# Fitting an antibody to the helices of a helix-turn-helix protein

How does an antibody grip a surface where small nonpolar side chains lie among charged ones? Covering the nonpolar parts is favorable, but every charge or backbone group that loses its water needs a new partner. That was the problem posed by our target, a helix-turn-helix protein from Actinomycetes, at a site made of helices and short connecting loops.

The target sequence was: MVAPLSRASKTFGERVRAERAVLGASQEELAEGTGLHWTTIGKIERGERNLSLHNIVRIAAGLGVNPGDLVADLSDDDLPERPPTVSGIERLKMLREQQGR

The starting antibody Fv was: VH: QVQLVESGGGVVRPGRSLRLSCAASGFTFSEYIMNWVRQAPGKGLEWVAYILNGSNRKYYRDSVKGRFTISRDDSKNTLYLQMNSLRTEDTAVYYCARLTFFTLSPSSGGWSMDVWGLGTTVTVSS VL: DIVMTQSPLSLSVTPGEPASISCRSSQSLLRSDGVNLLDWYLQKPGHSPQLLIYLGSNRFSGVPDRFSGSGSGTEYTLKISRVEAEDVGVYYCMQLTNGTITFGQGTKLEIK

Modelled complex:
Amino acid sequence: MVAPLSRASKTFGERVRAERAVLGASQEELAEGTGLHWTTIGKIERGERNLSLHNIVRIAAGLGVNPGDLVADLSDDDLPERPPTVSGIERLKMLREQQGR
Amino acid sequence: QVQLVESGGGVVRPGRSLRLSCAASGFTFSEYIMNWVRQAPGKGLEWVAYILNGSNRKYYRDSVKGRFTISRDDSKNTLYLQMNSLRTEDTAVYYCARLTFFTLSPSSGGWSMDVWGLGTTVTVSS
Amino acid sequence: DIVMTQSPLSLSVTPGEPASISCRSSQSLLRSDGVNLLDWYLQKPGHSPQLLIYLGSNRFSGVPDRFSGSGSGTEYTLKISRVEAEDVGVYYCMQLTNGTITFGQGTKLEIK
Repeated sequence: MVAPLSRASKTFGERVRAERAVLGASQEELAEGTGLHWTTIGKIERGERNLSLHNIVRIAAGLGVNPGDLVADLSDDDLPERPPTVSGIERLKMLREQQGR
Repeated sequence: QVQLVESGGGVVRPGRSLRLSCAASGFTFSEYIMNWVRQAPGKGLEWVAYILNGSNRKYYRDSVKGRFTISRDDSKNTLYLQMNSLRTEDTAVYYCARLTFFTLSPSSGGWSMDVWGLGTTVTVSS
Repeated sequence: DIVMTQSPLSLSVTPGEPASISCRSSQSLLRSDGVNLLDWYLQKPGHSPQLLIYLGSNRFSGVPDRFSGSGSGTEYTLKISRVEAEDVGVYYCMQLTNGTITFGQGTKLEIK
């Protein structure tokens, strides 16, 4: 069994599966409604894909739900840890000060 | 151990309100669809409402639409049923039930009610 | 609404004998991927309901193998190969499709 990419992907996939299943729809039927391949729907439901904004919106439309409901309450803590680095804003600030700007 | 415990039942007159609670323990509440099912005295099971995890979309039987509101508080592991404008035909034991996704294959499965509470009794009489 | 019709509504069985309960739905419960969206539940006297068979024919954990579910589309059957005293209660079929849940009327199983 492949592990989900993140807690965010797992949570999103579980929400998609819940919405689809209560409609009585198969993964193939959702795929047809969204323009995705049905094997991709299966991977999404298992949290095995990091989706584009467009795909999130299309899945929500196919399910007849607000896309915001599929992503609600997700936070940075639900994503894989980033490498330890200075934040982009702090980095830009440091570079400006180094140049007397 | 997985457990569901209902509370808030009682005896009320028609037109009054009650709020039922279902306290969940032993599982990650936010991962499950939660459900209310009722049973009038001497009668069969009747679905009342369920609420999806995540999206919190709500589904109701027609006879309670506009009168009952299902809700959940995932931070408290609690399911609620607000029952307004109660009628005598709402008299029943109200069960809390968890819907669990059962996988049949990597691409297939469905939801079934695998855990039920003991029920709480609501009596609506004049 | 999908109407679920059980027969018989009452059944009296000698211990050790088989029992059969049927459930008919007003619409097909067979999903396009071949899954039957039909469950069976048992409510023993004085207890809350418990899951027996999920998604057509799958026994829930801990359910004895004398229970079996079969059927497809609009016709479903629960069979008990050898009824035991602990099997008494009311049996319900249930469907979840199209955003709604409906139960059959129930079949009361008694021991002769």

The structures and outcomes I'll describe were all computed, so treat them as plausible predictions that no experiment has checked. Binder residues carry HC or LC for heavy or light chain, and residues without a chain label belong to the target. Numbering is sequential along each chain and follows no antibody scheme. Each round compared a variant with the best design so far, which I'll call the reference.

## The heavy-chain loops

We began with HC Gly54Trp, in CDR-H2, which was classified as affinity-reducing in the prediction. The glycine had only grazed Arg15 and Asp69, and with tryptophan there the complex could not be placed reliably. Perhaps this turn needs glycine's small size or backbone freedom. The starting design remained the reference.

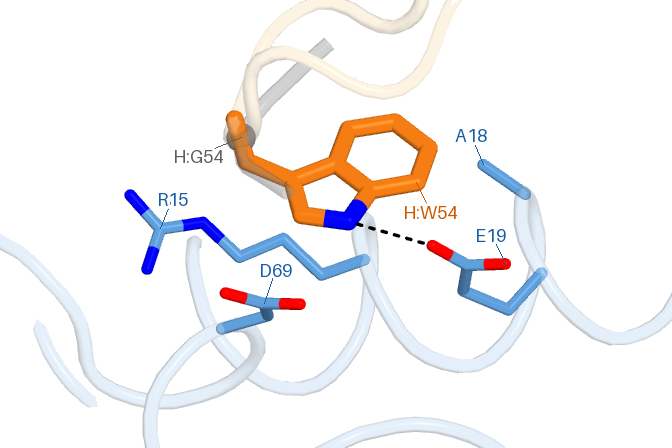
HC Gly54Trp is shown near Arg15, Ala18, Glu19 and Asp69, with the old residue gray, the new one orange and the target's residues blue. In every panel, a dashed line is a polar contact in that particular model; only those that persist from model to model count as bonds in the text.

Carrying HC Gly54Asp/HC Phe101Tyr/LC Thr97His, the binder was predicted to bind worse than the reference. HC Phe101 in CDR-H3 had rested against Arg17, while LC Thr97 in CDR-L3 had brushed Val22 and HC Gly54 had made only its glancing contacts. No dependable arrangement emerged for the variant, so I can't say which mutation did the damage.

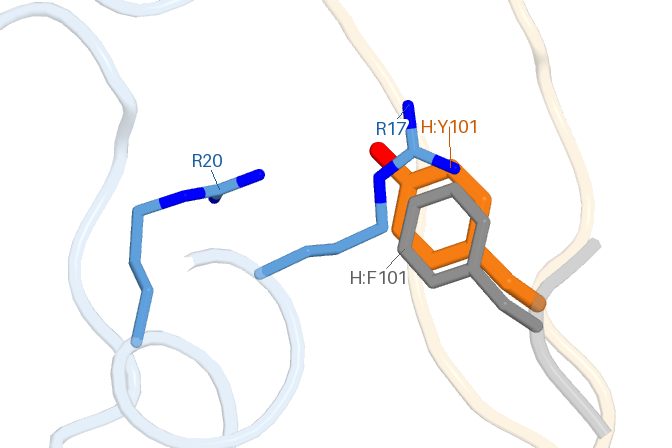
HC Phe101Tyr is shown with target Arg17 and Arg20.

Versus the reference, the HC Ile33Phe/HC Ser107Thr variant was expected to be the weaker binder. HC Ile33 in CDR-H1 had lain against Ala18, and HC Ser107 in CDR-H3 against Trp38. Both mutations added bulk at existing contacts, which suggests crowding, although the variant's position was too uncertain to confirm it.

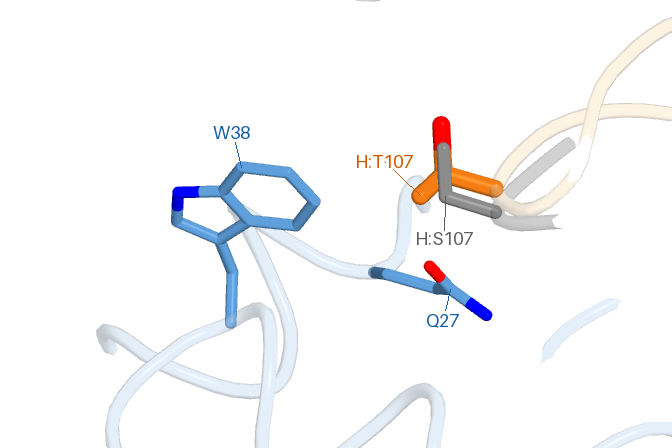
HC Ser107Thr is shown with target Gln27 and Trp38.

## The light chain at the end of a target helix

Here was the takeaway for LC Gly99Arg, in CDR-L3: predicted binding improved greatly. The glycine had offered a backbone hydrogen bond to the backbone of Val22. Arginine kept that bond, laid its side chain along Val22 and Leu23, formed a salt bridge with Glu19 and hydrogen-bonded to the backbone of Leu63. Its hydrocarbon stem and charged tip seem to have matched a nonpolar patch with polar partners beyond it.

The heavy chain adjusted too. HC Arg57 gained a salt bridge with Asp69 and HC Tyr59 a hydrogen bond to Glu19, while HC Ser55 lost its bond to Glu19. HC Glu31 lost both its salt bridge with Lys10 and its unfavorable closeness to Glu14. This variant became the reference.

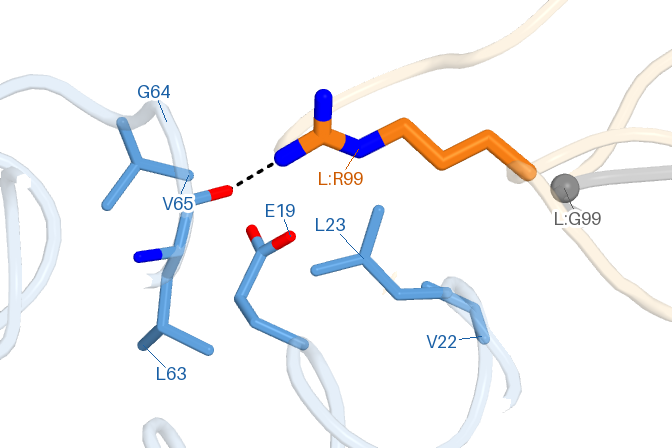
LC Gly99Arg is shown with target Glu19, Val22, Leu23 and Leu63 through Val65.

Modelling LC Leu37Val against the target placed it below the reference. This CDR-L1 leucine had covered Gly24, in the loop just past the helix, and valine made no lasting contact. Because glycine has no side chain to meet a partner halfway, valine was probably too short.

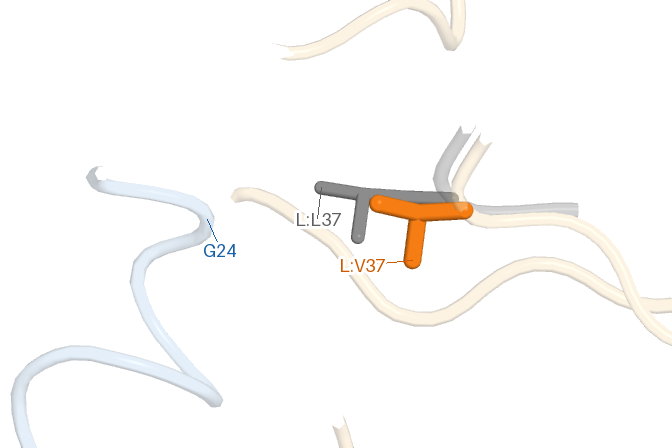
LC Leu37Val is shown with target Gly24.

What happened to predicted binding with LC Leu37Met was that it went down. Methionine had the length, yet it also failed to hold the Gly24 contact. Taken together, these rounds suggest that leucine's branched shape mattered along with its reach, and leucine stayed.

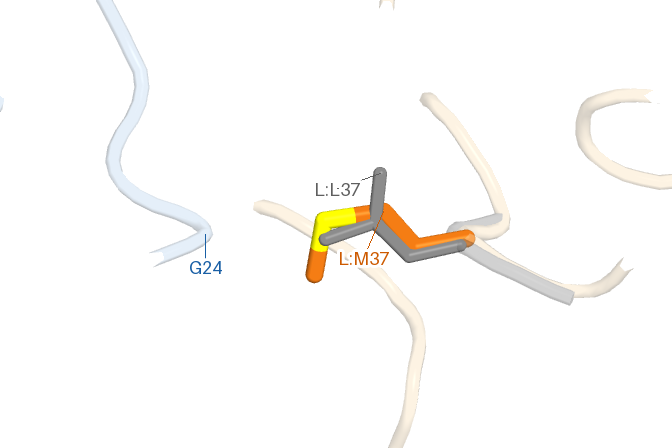
LC Leu37Met is shown with target Gly24.

## Around the charged face of the helix

The mutant HC Gly54Glu/HC Tyr59Lys was classified as strongly affinity-reducing in the prediction. The glutamate made a backbone hydrogen bond to Arg15, but it pressed against Glu14, bringing like charges together. The lysine, also in CDR-H2, gave up the tyrosine's hydrogen bond to Glu19 and found no steady partner. Packing shifted around Ala18 as well, and HC Phe101 left Ala21. Either mutation could have been costly.

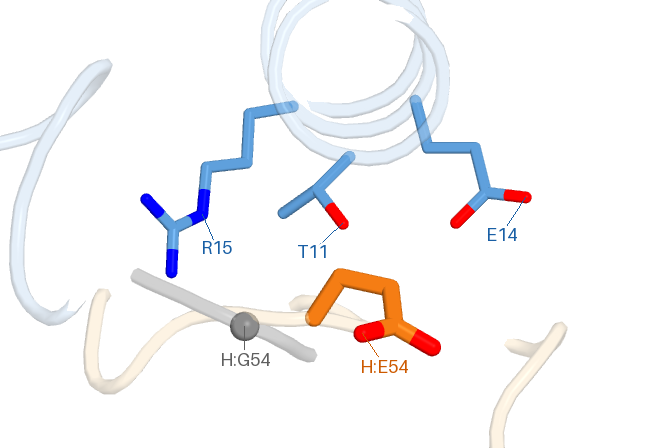
HC Gly54Glu is shown with target Thr11, Glu14 and Arg15.

Carrying HC Pro106Ala/LC Ser32Tyr, the binder was predicted to bind far worse than the reference. The CDR-H3 proline had only skimmed Arg46, whereas the CDR-L1 serine had hydrogen-bonded to Ser26 and sat against Glu29. The variant gave no trustworthy complex. Tyrosine may have been too large for that polar spot, or losing proline may have loosened CDR-H3.

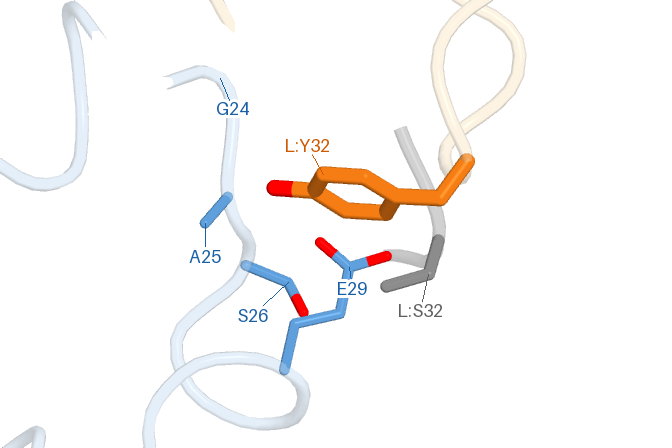
LC Ser32Tyr is shown with target Gly24, Ala25, Ser26 and Glu29.

Versus the reference, HC Ser107Gln/LC Leu96Phe/LC Arg99Val was modelled as the weaker binder. Valine preserved the backbone bond to Val22 but lost the arginine's other contacts, including the Glu19 salt bridge, and HC Tyr59 let go of Glu19 too. Where LC Leu96 had leaned on Val22, phenylalanine hardly reached Ala21. The glutamine settled against Trp38 and Thr39, a fuller contact than serine's, but apparently too little to offset the losses.

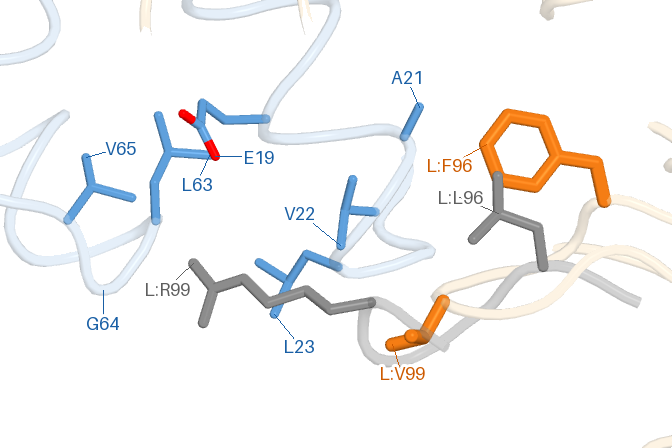
LC Arg99Val and LC Leu96Phe are shown with target Glu19, Ala21 through Leu23, and Leu63 through Val65.

The takeaway for LC Thr97Pro was that computed binding deteriorated sharply. Threonine and proline both just brushed Val22, Leu23 and Gly24, and the heavy chain even gained packing against Ala18 and Trp38, so the contacts don't explain the result. Proline restricts the backbone and removes an amide hydrogen, which might have strained CDR-L3.

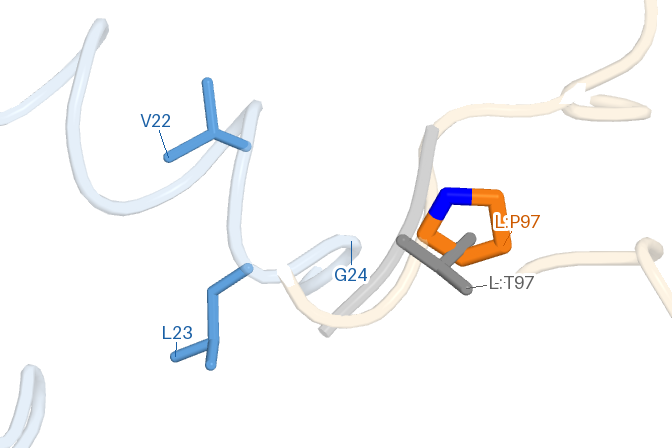
LC Thr97Pro is shown with target Val22, Leu23 and Gly24.

Modelling HC Leu52Ile/LC Leu37Val/LC Arg99Lys placed it far below the reference. HC Leu52 had lain against Glu19, LC Leu37 had covered Gly24, and LC Arg99 had linked Glu19 with the Leu63 backbone. The new contacts could not be assigned with confidence. Lysine keeps the charge but lacks arginine's broad hydrogen-bonding tip; still, the valine had already fared poorly alone, so we can't single lysine out.

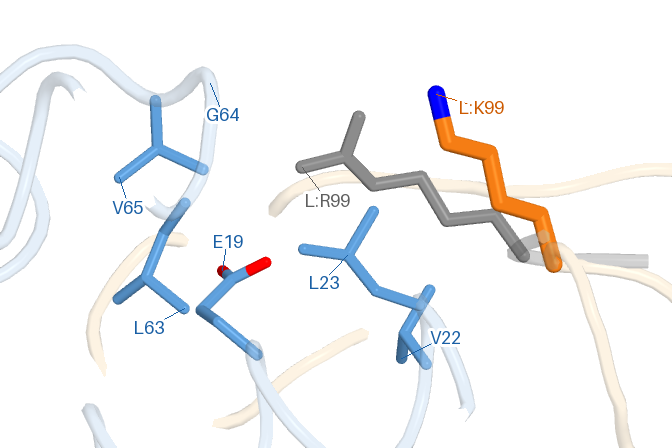
LC Arg99Lys is shown with target Glu19, Val22, Leu23 and Leu63 through Val65.

## CDR-L1 and the target's connecting loop

With HC Tyr50Thr/LC Arg31Phe/LC Thr97Met, predicted binding went down steeply. The CDR-H2 tyrosine had covered Val22, the arginine had stretched along Gly24, Ala25 and Ser26, and LC Thr97 had made only light contact. The variant had no reliable placement on the target. Lost packing at either of the first two positions is a reasonable guess.

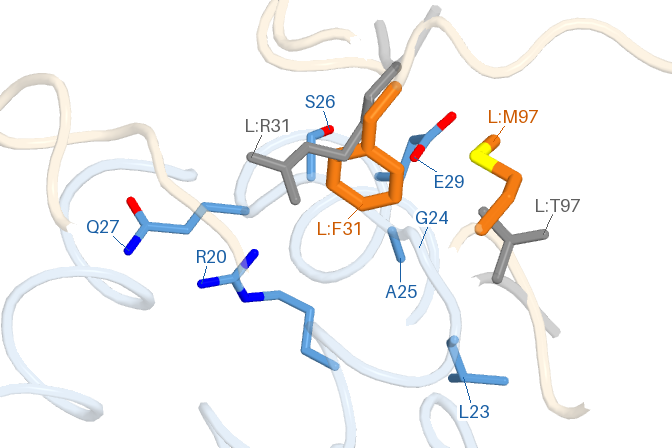
LC Arg31Phe and LC Thr97Met are shown with the variant laid onto the reference's pose, near target Arg20, Leu23 through Gln27, and Glu29.

For the mutant LC Asp33His, the computed classification was strongly affinity-reducing. Aspartate had rested on Ser26, whereas histidine contacted Glu28 and hydrogen-bonded to it. Nearby, LC Arg31 moved away from Arg20 and gained a bond to the Gly24 backbone, but came off Ala25 and Ser26. I infer that the original fit along this loop was worth more than the new hydrogen bonds.

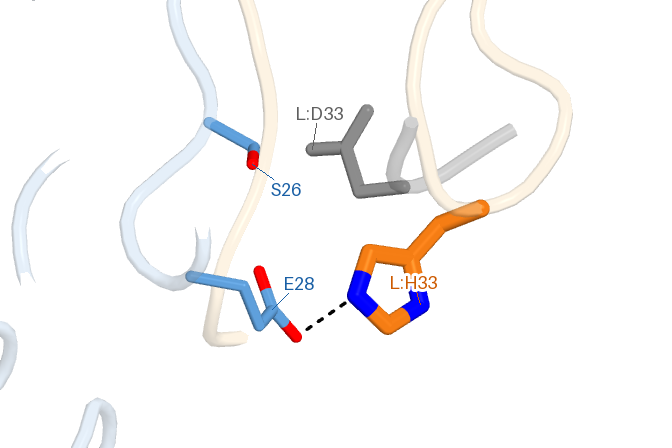
LC Asp33His is shown with target Ser26 and Glu28.

Carrying LC Arg31Ser, the binder was expected to bind far worse than the reference. The mutation removed a positive charge from beside Arg20, but serine scarcely reached Gly24 and left Ala25 and Ser26 behind. The arginine's packing apparently outweighed the repulsion, and it was retained.

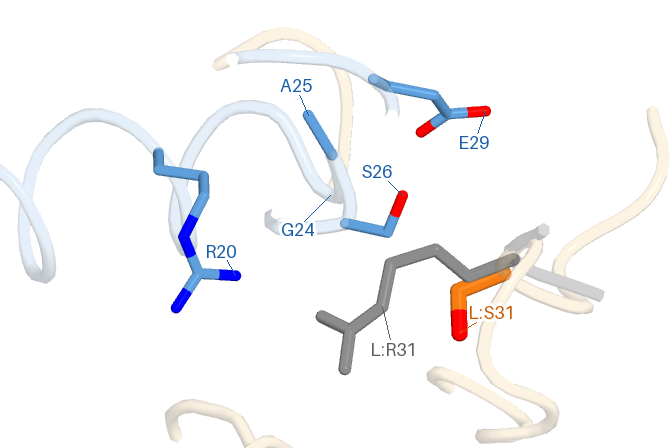
LC Arg31Ser is shown with target Arg20, Gly24 through Ser26, and Glu29.

## CDR-H3 and CDR-L3 along the helix

Versus the reference, HC Glu31Asp/HC Trp111Leu/LC Asn98Gly was predicted to be the stronger binder. The CDR-H3 tryptophan had covered Ala18 and Ala21, and leucine shifted that contact to Ala21 and Val22. In CDR-L3, glycine kept the asparagine's backbone bond to Leu23 but lost the one to Val22. In CDR-H1, aspartate came near the like-charged Glu14, where glutamate had made no steady contact.

Elsewhere, HC Ser107 settled onto Trp38 and LC Arg31 slipped off Gly24. Leucine may have suited the small nonpolar residues better, but no variant isolated it. All three mutations entered the new reference.

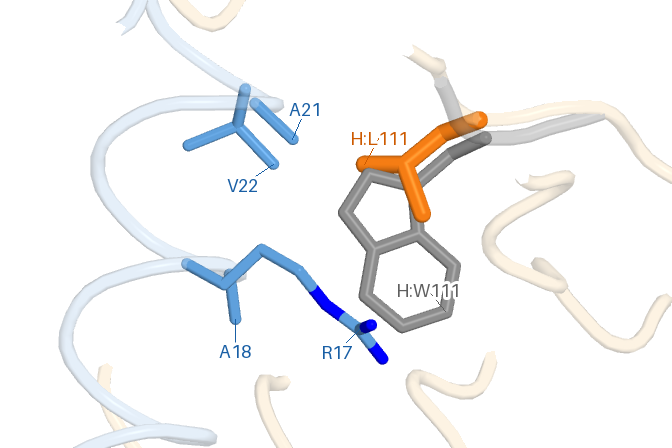
HC Trp111Leu is shown with target Arg17, Ala18, Ala21 and Val22.

Here was the takeaway for HC Gly109Asp/LC Gly98Asn: modelled binding improved. HC Gly109 had had no steady partner, while aspartate formed salt bridges with Arg17 and Arg20, despite lying near Glu45. The restored LC Asn98 made the same backbone bond to Leu23 as glycine had. HC Ser55 also gained contact with Arg15, and HC Leu111 lost Val22. The salt bridges are the likeliest explanation, though the mutations were not tested separately. Both were carried forward.

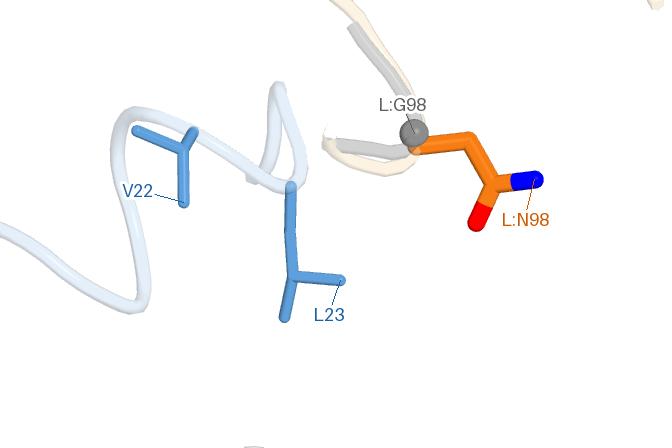
LC Gly98Asn is shown with target Val22 and Leu23.

Modelling HC Asp109Trp/LC Thr97Leu placed it below that updated reference. Tryptophan lay against Arg17 but gave up the salt bridges to Arg17 and Arg20. Leucine turned the threonine's light touch into packing against Gly24, which LC Arg31 also regained. Added nonpolar contact seemingly could not replace charge pairing, and neither mutation was kept.

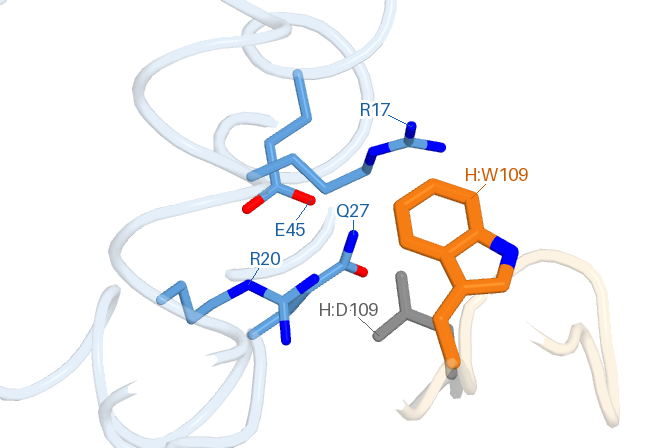
HC Asp109Trp is shown with target Arg17, Arg20, Gln27 and Glu45.

## The interface as a whole

The best design overall came from round sixteen. It differed from the start by HC Glu31Asp/HC Gly109Asp/HC Trp111Leu/LC Gly99Arg and was predicted to bind far better, with a confidently modelled interface.

Its sequence was: VH: QVQLVESGGGVVRPGRSLRLSCAASGFTFSDYIMNWVRQAPGKGLEWVAYILNGSNRKYYRDSVKGRFTISRDDSKNTLYLQMNSLRTEDTAVYYCARLTFFTLSPSSDGLSMDVWGLGTTVTVSS VL: DIVMTQSPLSLSVTPGEPASISCRSSQSLLRSDGVNLLDWYLQKPGHSPQLLIYLGSNRFSGVPDRFSGSGSGTEYTLKISRVEAEDVGVYYCMQLTNRTITFGQGTKLEIK

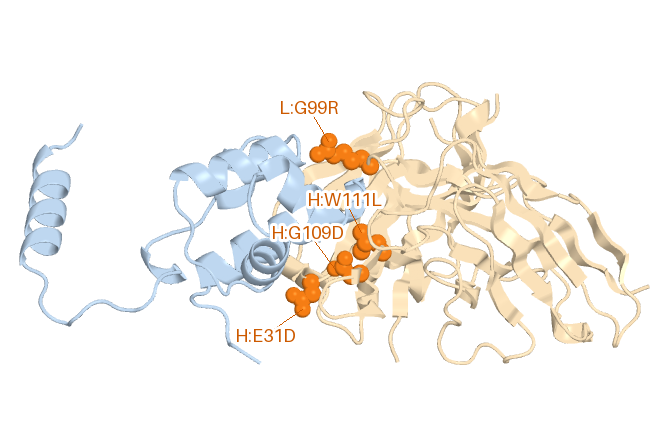
The whole final complex is shown with the target pale blue, the binder pale orange and the side chains that differ from the start as orange spheres.

So what did this target want from a binder? Most clearly, the predictions favored arginine at LC 99, reaching across Val22 and Leu23 to Glu19 and the Leu63 backbone. HC Arg57 paired with Glu19 and Asp69, and HC Tyr59 also bonded to Glu19. Opposite Arg17 and Arg20, they favored aspartate at HC 109, though that evidence came from paired mutations.

Between those charges, the favored design covered Ala18, Ala21 and Val22 with nonpolar or aromatic side chains: HC Tyr50, HC Leu52, HC Phe101, HC Leu111 and LC Leu96. CDR-L3 bonded to the exposed backbone at the helix end. Along the connecting loop, the predictions preferred the long LC Arg31, the small polar LC Ser32 and LC Asp33, and the branched LC Leu37.

They argued against shortening LC Arg31, swapping LC Leu37 for valine or methionine, and putting histidine at LC 33. Every variant that replaced HC Gly54 or LC Thr97 also ranked lower, often with other mutations alongside, so even positions that scarcely met the target were best left as they were.